Side-chain recognition between a minibinder and a DUF2283 protein

A tyrosine flanked by acidic side chains marks the binding site on the DUF2283 domain-containing protein from Methanobacterium. The surrounding strands also display valine and isoleucine, and an 87-residue minibinder lies against them with two helices. All structures and changes in binding described here are computed predictions rather than measurements.

Target sequence: MDKTFKMDKDYDVQNDVLYLRIKDDYKYKESIEIEDNIIVDLDVNYRPVALEIVEATSILDVSKFSLKKLIKWDMYIKIDEDSIRINASFIVPVRHRKVEKPITAKTMNDINLPNMQTHYDLATA

Starting binder sequence: NTVKIDLYFSKAGLLSKYLIDKKTGKIIDEEFDYIIDPKYKKQEQRVEVIIEFKKMVKELKEMGIKVDKQNLKKHLRKLLKIVMENN

Folding the sequences together gives this model.
Amino acid sequence: MDKTFKMDKDYDVQNDVLYLRIKDDYKYKESIEIEDNIIVDLDVNYRPVALEIVEATSILDVSKFSLKKLIKWDMYIKIDEDSIRINASFIVPVRHRKVEKPITAKTMNDINLPNMQTHYDLATA
Amino acid sequence: NTVKIDLYFSKAGLLSKYLIDKKTGKIIDEEFDYIIDPKYKKQEQRVEVIIEFKKMVKELKEMGIKVDKQNLKKHLRKLLKIVMENN
């Protein structure tokens, strides 16, 4: 059974950058851009350990206020021989309700990362 | 038939000098200089690098250059590695 990693959120409101990183300590190795403005950090074992979304309100189609109050983040990363895929969903407040937004991103595995699949969600207080 | 762009990363203390081929949309030459000691957190440095590199790509497109996305992704990846591996 794959371990689910808990992530901490850090939203840089002024620069509109959403940063999610695992709570565990890790040694950074490399960053890869999956799609425009979606960047994944890898540790020395090529395990995905952080996600950074630049121009986050535009990419995610939500307001800054909604991102500041992120309720839930659920993400699945799968790396196989051909591709690196991210499937995520997040829940934010919009007016009087909670809105769920899906995210998908995909790129070629052109640097031969090891096959893996890993699940992440937002850390609770 | 080339464009030269210098990117100054004051938070990272880094200058990147790029030569871009207008026909291929590729960075064909690059040079890096360290200009000041970085005094910002690593996350602030990487945000600066990503934003400024993306602005360069946008400027190239506005100049009518058909950029080579795979080439530019490789150079951004190299640049982020430089920033994250410097203390």

The binder's first helix passes over that tyrosine, Tyr19, while its second follows the target from Tyr28 to Glu33. Each trial mutates the parent sequence, meaning the best design so far.

Trial 1. Arg77→His and Lys81→Glu, both in the binder's second helix, lower the predicted affinity. In the parent sequence, Arg77 forms a salt bridge with target Glu30, and Lys81 sits near the like-charged target Lys29. Reversing the latter charge looks helpful, but the mutant cannot be placed reliably on the target, so contacts offer no explanation.

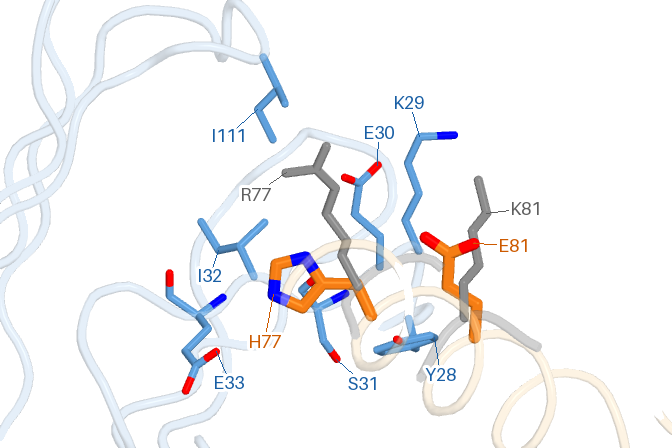
Arg77→His and Lys81→Glu near target Lys29 and Glu30, with old side chains gray, new ones orange and target residues blue. Dashes in these pictures mark polar contacts in a single prediction; the text counts only contacts that most of the models share.

Trial 2. With Val47→Leu in the first helix and Gln70→Tyr in the second, predicted affinity is essentially unchanged. Leucine keeps target Val17 and trades Asn15 for Asp12, while tyrosine only grazes target Asp110, to which glutamine donates a hydrogen bond. Gains and losses may cancel, and the parent sequence stands.

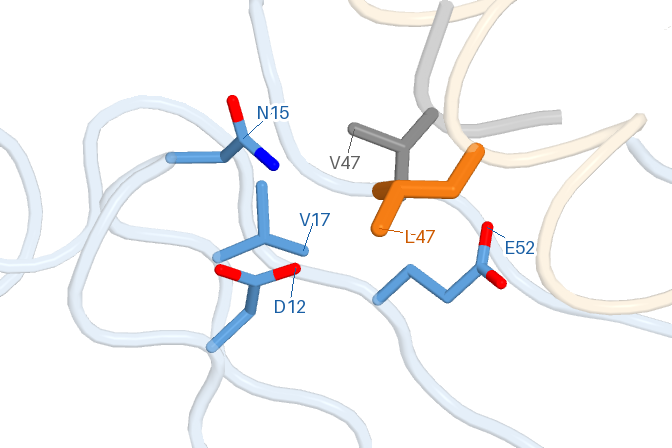
Val47→Leu beside target Asp12, Asn15 and Val17.

Trial 3. A binder carrying Gln43→Ile and Arg77→Phe scores about level with the parent sequence and is set aside. Isoleucine retains target Tyr19 and adds Asp10. Phenylalanine gives up the salt bridge to target Glu30 but spreads over Ser31, Ile32, Glu33 and Ile39, so new packing perhaps offsets lost polar contacts.

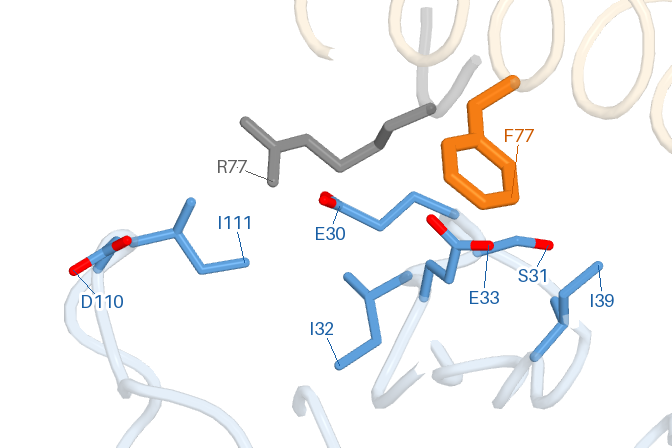
Arg77→Phe with target Glu30, Ile32 and Ile39.

Trial 4. Gln43→Arg, alone in the first helix, raises the predicted affinity. Like glutamine, arginine rests against target Tyr19, but it also forms salt bridges with Asp10 and Glu52. Its long stem and broad, positive guanidinium group appear well matched to a ring bordered by carboxylates. The mutation enters the parent sequence.

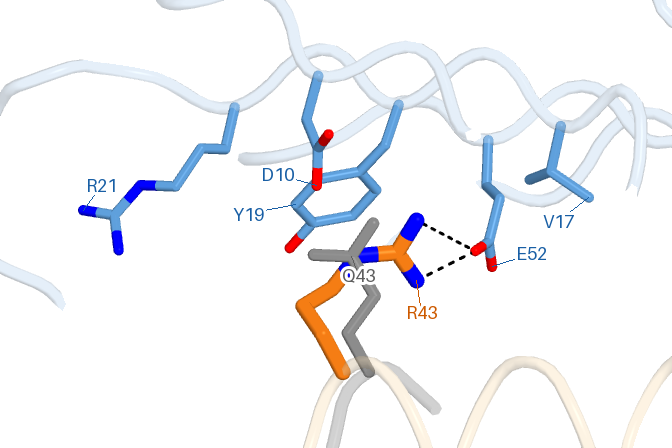
Gln43→Arg among target Asp10, Tyr19 and Glu52.

Trial 5. Predicted affinity is lower after Lys54→Ala, farther along the first helix. Lysine pairs with target Glu33 and leans on target Val54, whereas alanine makes no lasting contact. A new salt bridge from binder Lys61 to target Asp36 apparently fails to compensate, and Lys54 stays.

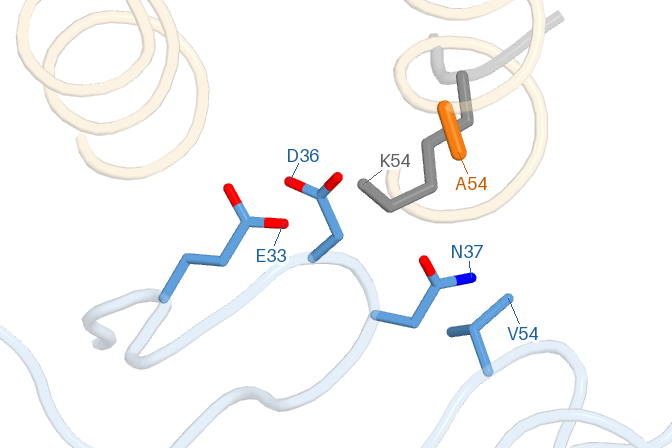
Lys54→Ala opposite target Glu33, Asn37 and Val54.

Trial 6. The binder mutation Arg43→Ser scores below the parent sequence. Serine is polar but short, and loses all three of arginine's target partners, Asp10, Tyr19 and Glu52. Polarity without reach or charge seems insufficient here.

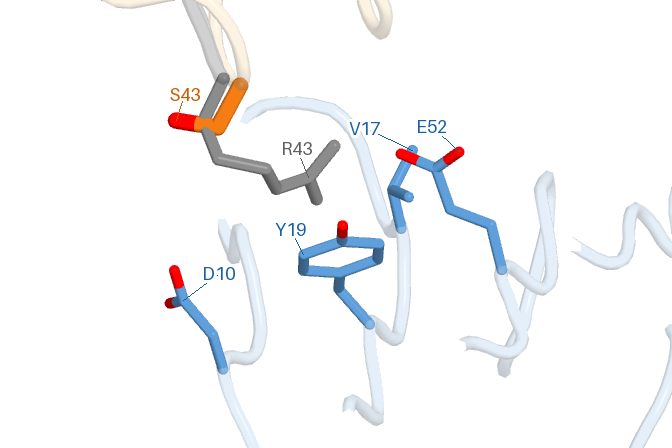
Arg43→Ser with target Asp10, Tyr19 and Glu52.

Trial 7. Together, Arg43→Val and the second-helix mutation Leu80→Phe give a much lower predicted affinity. Valine touches target Tyr19 but cannot form either salt bridge, while phenylalanine keeps target Ser31 and adds Ile39. Lost charge pairing probably contributes, although a penalty from the bulky ring cannot be separated from it.

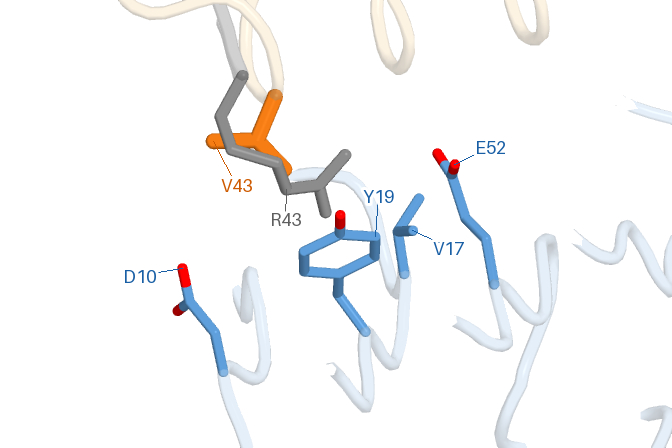
Arg43→Val near target Asp10, Tyr19 and Glu52.

Trial 8. Ile51→Leu in the first helix and Arg77→Glu in the second yield a higher predicted affinity. Position 51 contacts target Asn15 either way. Glutamate forfeits the salt bridge to target Glu30, lies against Ile32 and hydrogen-bonds to the Glu33 backbone, as binder Lys73 loses its own bond to that backbone. Binder Lys74 now pairs with target Asp110, and binder Leu80 reaches target Ile39. The benefit may come from this wider resettling, and both mutations are carried forward.

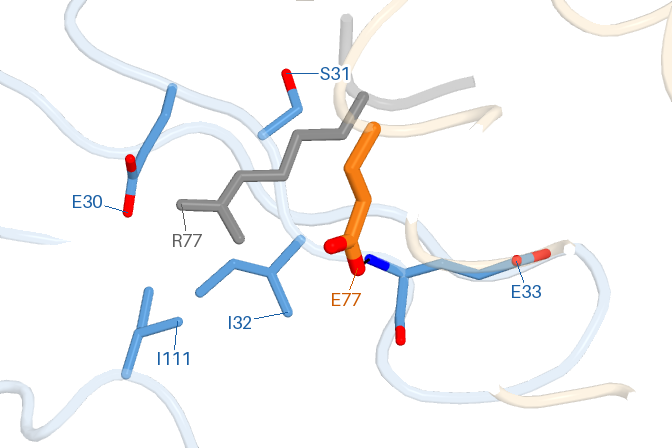
Arg77→Glu alongside target Glu30, Ile32 and Glu33.

Trial 9. Arg43→Lys puts the binder below the parent sequence. Lysine preserves the positive charge and the salt bridge to target Asp10, but lets go of Glu52 and Tyr19. This suggests that arginine's shape, which can engage several partners at once, matters beyond its charge.

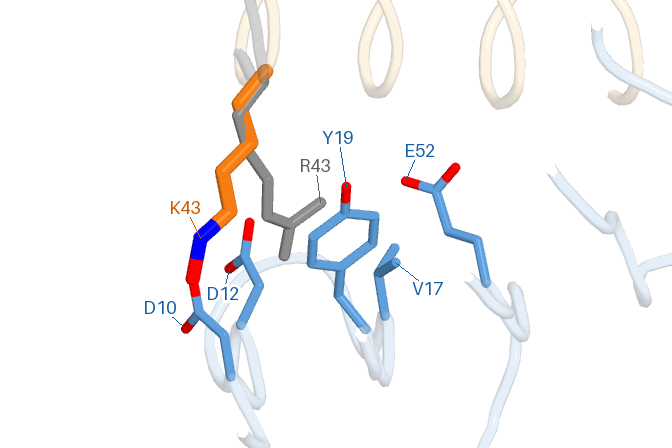
Arg43→Lys beside target Asp10, Tyr19 and Glu52.

Trial 10. When Arg43→Leu is combined with Val47→Lys, one helical turn away, predicted affinity falls. Leucine retains only target Tyr19, while lysine keeps target Val17 and gains a salt bridge to Asp12. That new ion pair does not appear to replace those lost with arginine.

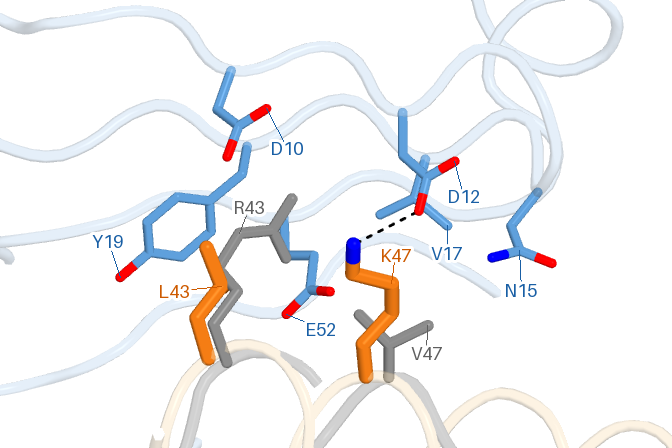
Arg43→Leu and Val47→Lys with target Asp12, Val17 and Tyr19.

Trial 11. The second-helix pair Gln70→Asn and Leu80→Ile scores above the parent sequence. The shorter asparagine loses the hydrogen bond to target Asp110, and isoleucine touches target Ser31 and Ile39 just as leucine does. Binder Lys73 regains its hydrogen bond to the target Glu33 backbone, but binder Arg46 loses one to target Ser31. The contacts do not clearly explain the gain. Both mutations join the parent sequence.

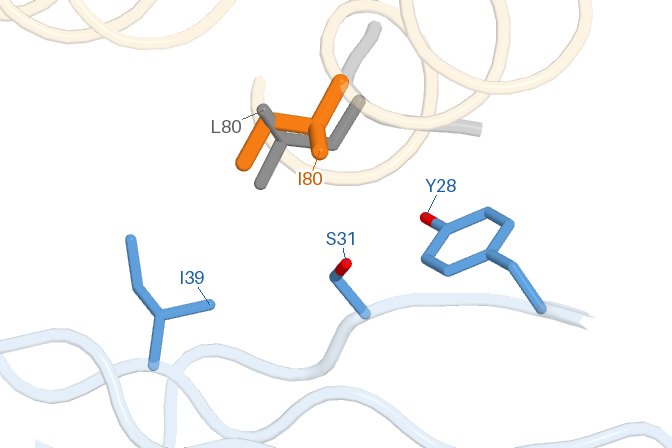
Leu80→Ile near target Tyr28, Ser31 and Ile39.

Trial 12. Leu76→Ile and Met84→Lys, also in the second helix, lower the predicted affinity sharply. Before and after, position 76 merely brushes target Glu33 and position 84 rests on target Tyr28. Methionine may suit that ring better than a charged side chain does, but binder Lys54 and Lys73 also lose hydrogen bonds, leaving the cause uncertain.

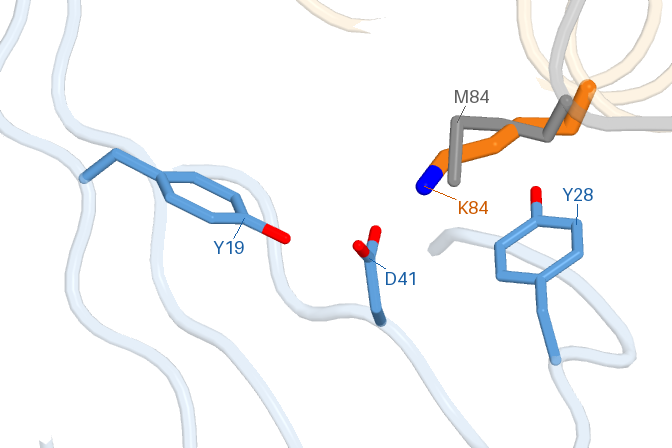
Met84→Lys with target Tyr19, Tyr28 and Asp41.

Trial 13. Predicted affinity is far lower with Arg46→Ile and Leu51→Phe in the first helix. Arginine forms salt bridges with target Asp41 and Glu52, whereas isoleucine only touches Glu52, which also loses its pairing with binder Arg43. Phenylalanine keeps target Asn15 and adds Val17. Covering carboxylates without a countercharge is a plausible cost.

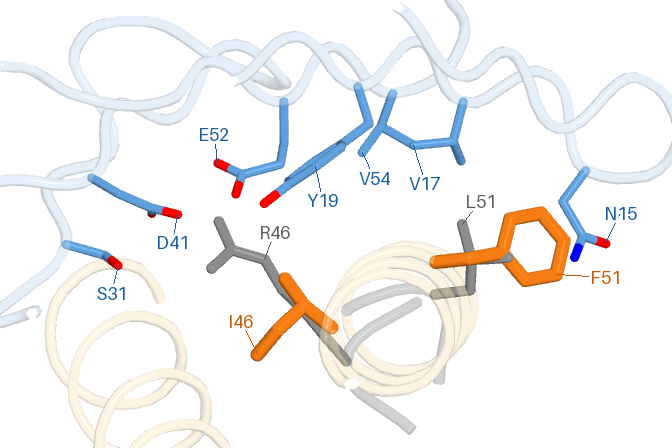
Arg46→Ile and Leu51→Phe facing target Asn15, Val17, Asp41 and Glu52.

Trial 14. A binder with Lys69→Val and Lys73→Glu in its second helix scores far below the parent sequence. Lys69 ordinarily pairs with target Asp36, and Lys73 lies against target Glu33, bonding to its backbone. No dependable bound arrangement emerges for the mutant, so repulsion from this acidic stretch is only a conjecture.

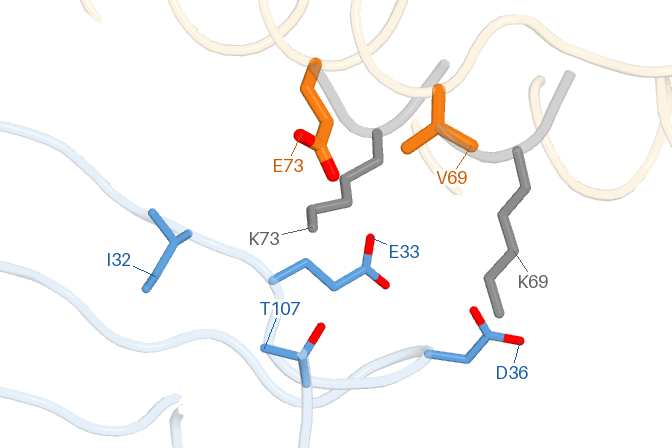
Lys69→Val and Lys73→Glu near target Glu33 and Asp36.

Trial 15. The first-helix mutations Arg46→Tyr and Lys54→Asn bring a large drop in predicted affinity. Tyrosine contacts target Asp41 and Glu52, but offers a hydrogen bond to Asp41 in place of the salt bridges. Asparagine loses the ion pair with target Glu33 and the hydrogen bond to Asn37. Neutral polar groups seem poor substitutes for positive charge at one or both positions.

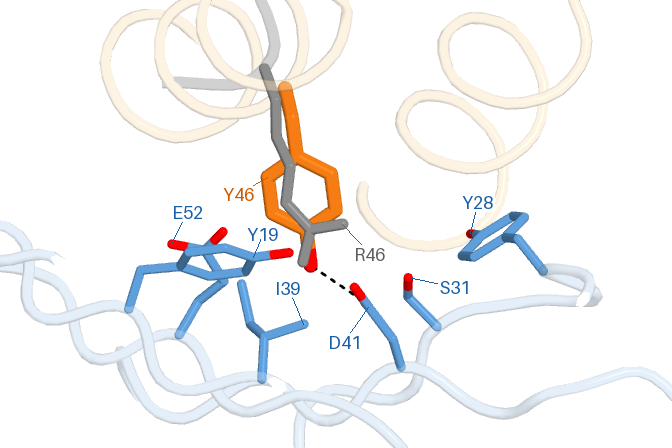
Arg46→Tyr beside target Asp41 and Glu52.

Trial 16. After Glu77→Trp and Lys81→Tyr in the second helix, predicted affinity is much lower. Tryptophan covers target Ser31, Ile32 and Glu33, but the hydrogen bonds from binder positions 73 and 77 to the Glu33 backbone disappear. Tyrosine removes the like charge near target Lys29 while making little contact. The lost backbone bonds may outweigh that relief.

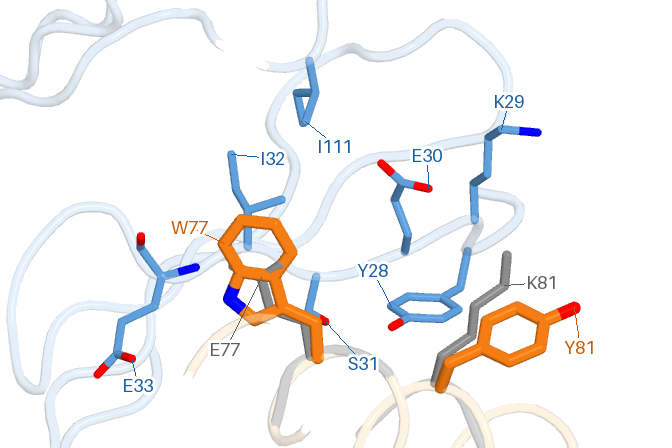
Glu77→Trp and Lys81→Tyr along the target from Tyr28 to Glu33.

The best design overall comes from trial 11. It carries Gln43→Arg, Ile51→Leu, Gln70→Asn, Arg77→Glu and Leu80→Ile, and its predicted affinity is far higher than that of the starting binder, with a confidently modelled interface.

Final binder sequence: NTVKIDLYFSKAGLLSKYLIDKKTGKIIDEEFDYIIDPKYKKREQRVEVILEFKKMVKELKEMGIKVDKNNLKKHLEKLIKIVMENN

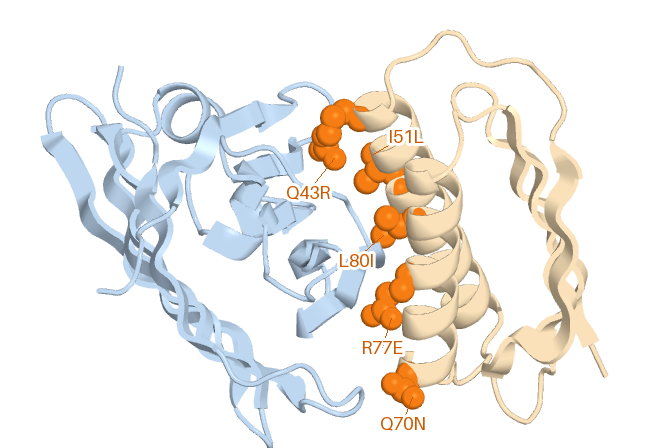
The final complex, with the target pale blue, the binder pale orange and side chains that differ from the start as orange spheres.

Against this target, the predictions favor long, positive side chains around a modest nonpolar patch. The clearest preference is arginine at binder position 43, which in the final model lies on target Tyr19 and pairs with Glu52; glutamine, serine and lysine all score below it. Binder Lys54, facing target Glu33 and Asn37, also has support from a single mutation. Paired mutations suggest keeping binder Arg46 for target Asp41 and Glu52, and binder Lys69 and Lys73 for target Asp36 and Glu33.

For packing, the favored design uses medium-sized nonpolar residues: binder Val47 and Leu51 near target Asn15, binder Ile50 and Ile80 on target Ile39, and binder Met84 on target Tyr28. Positive charge is not needed everywhere, since glutamate is accommodated at binder position 77, where it bonds to the target backbone. The predictions argue against removing the partners of the target's carboxylates at positions 43, 46 and 54, and against relying on bulk: no variant with a new aromatic ring scores above its parent sequence, although each also carries a second mutation.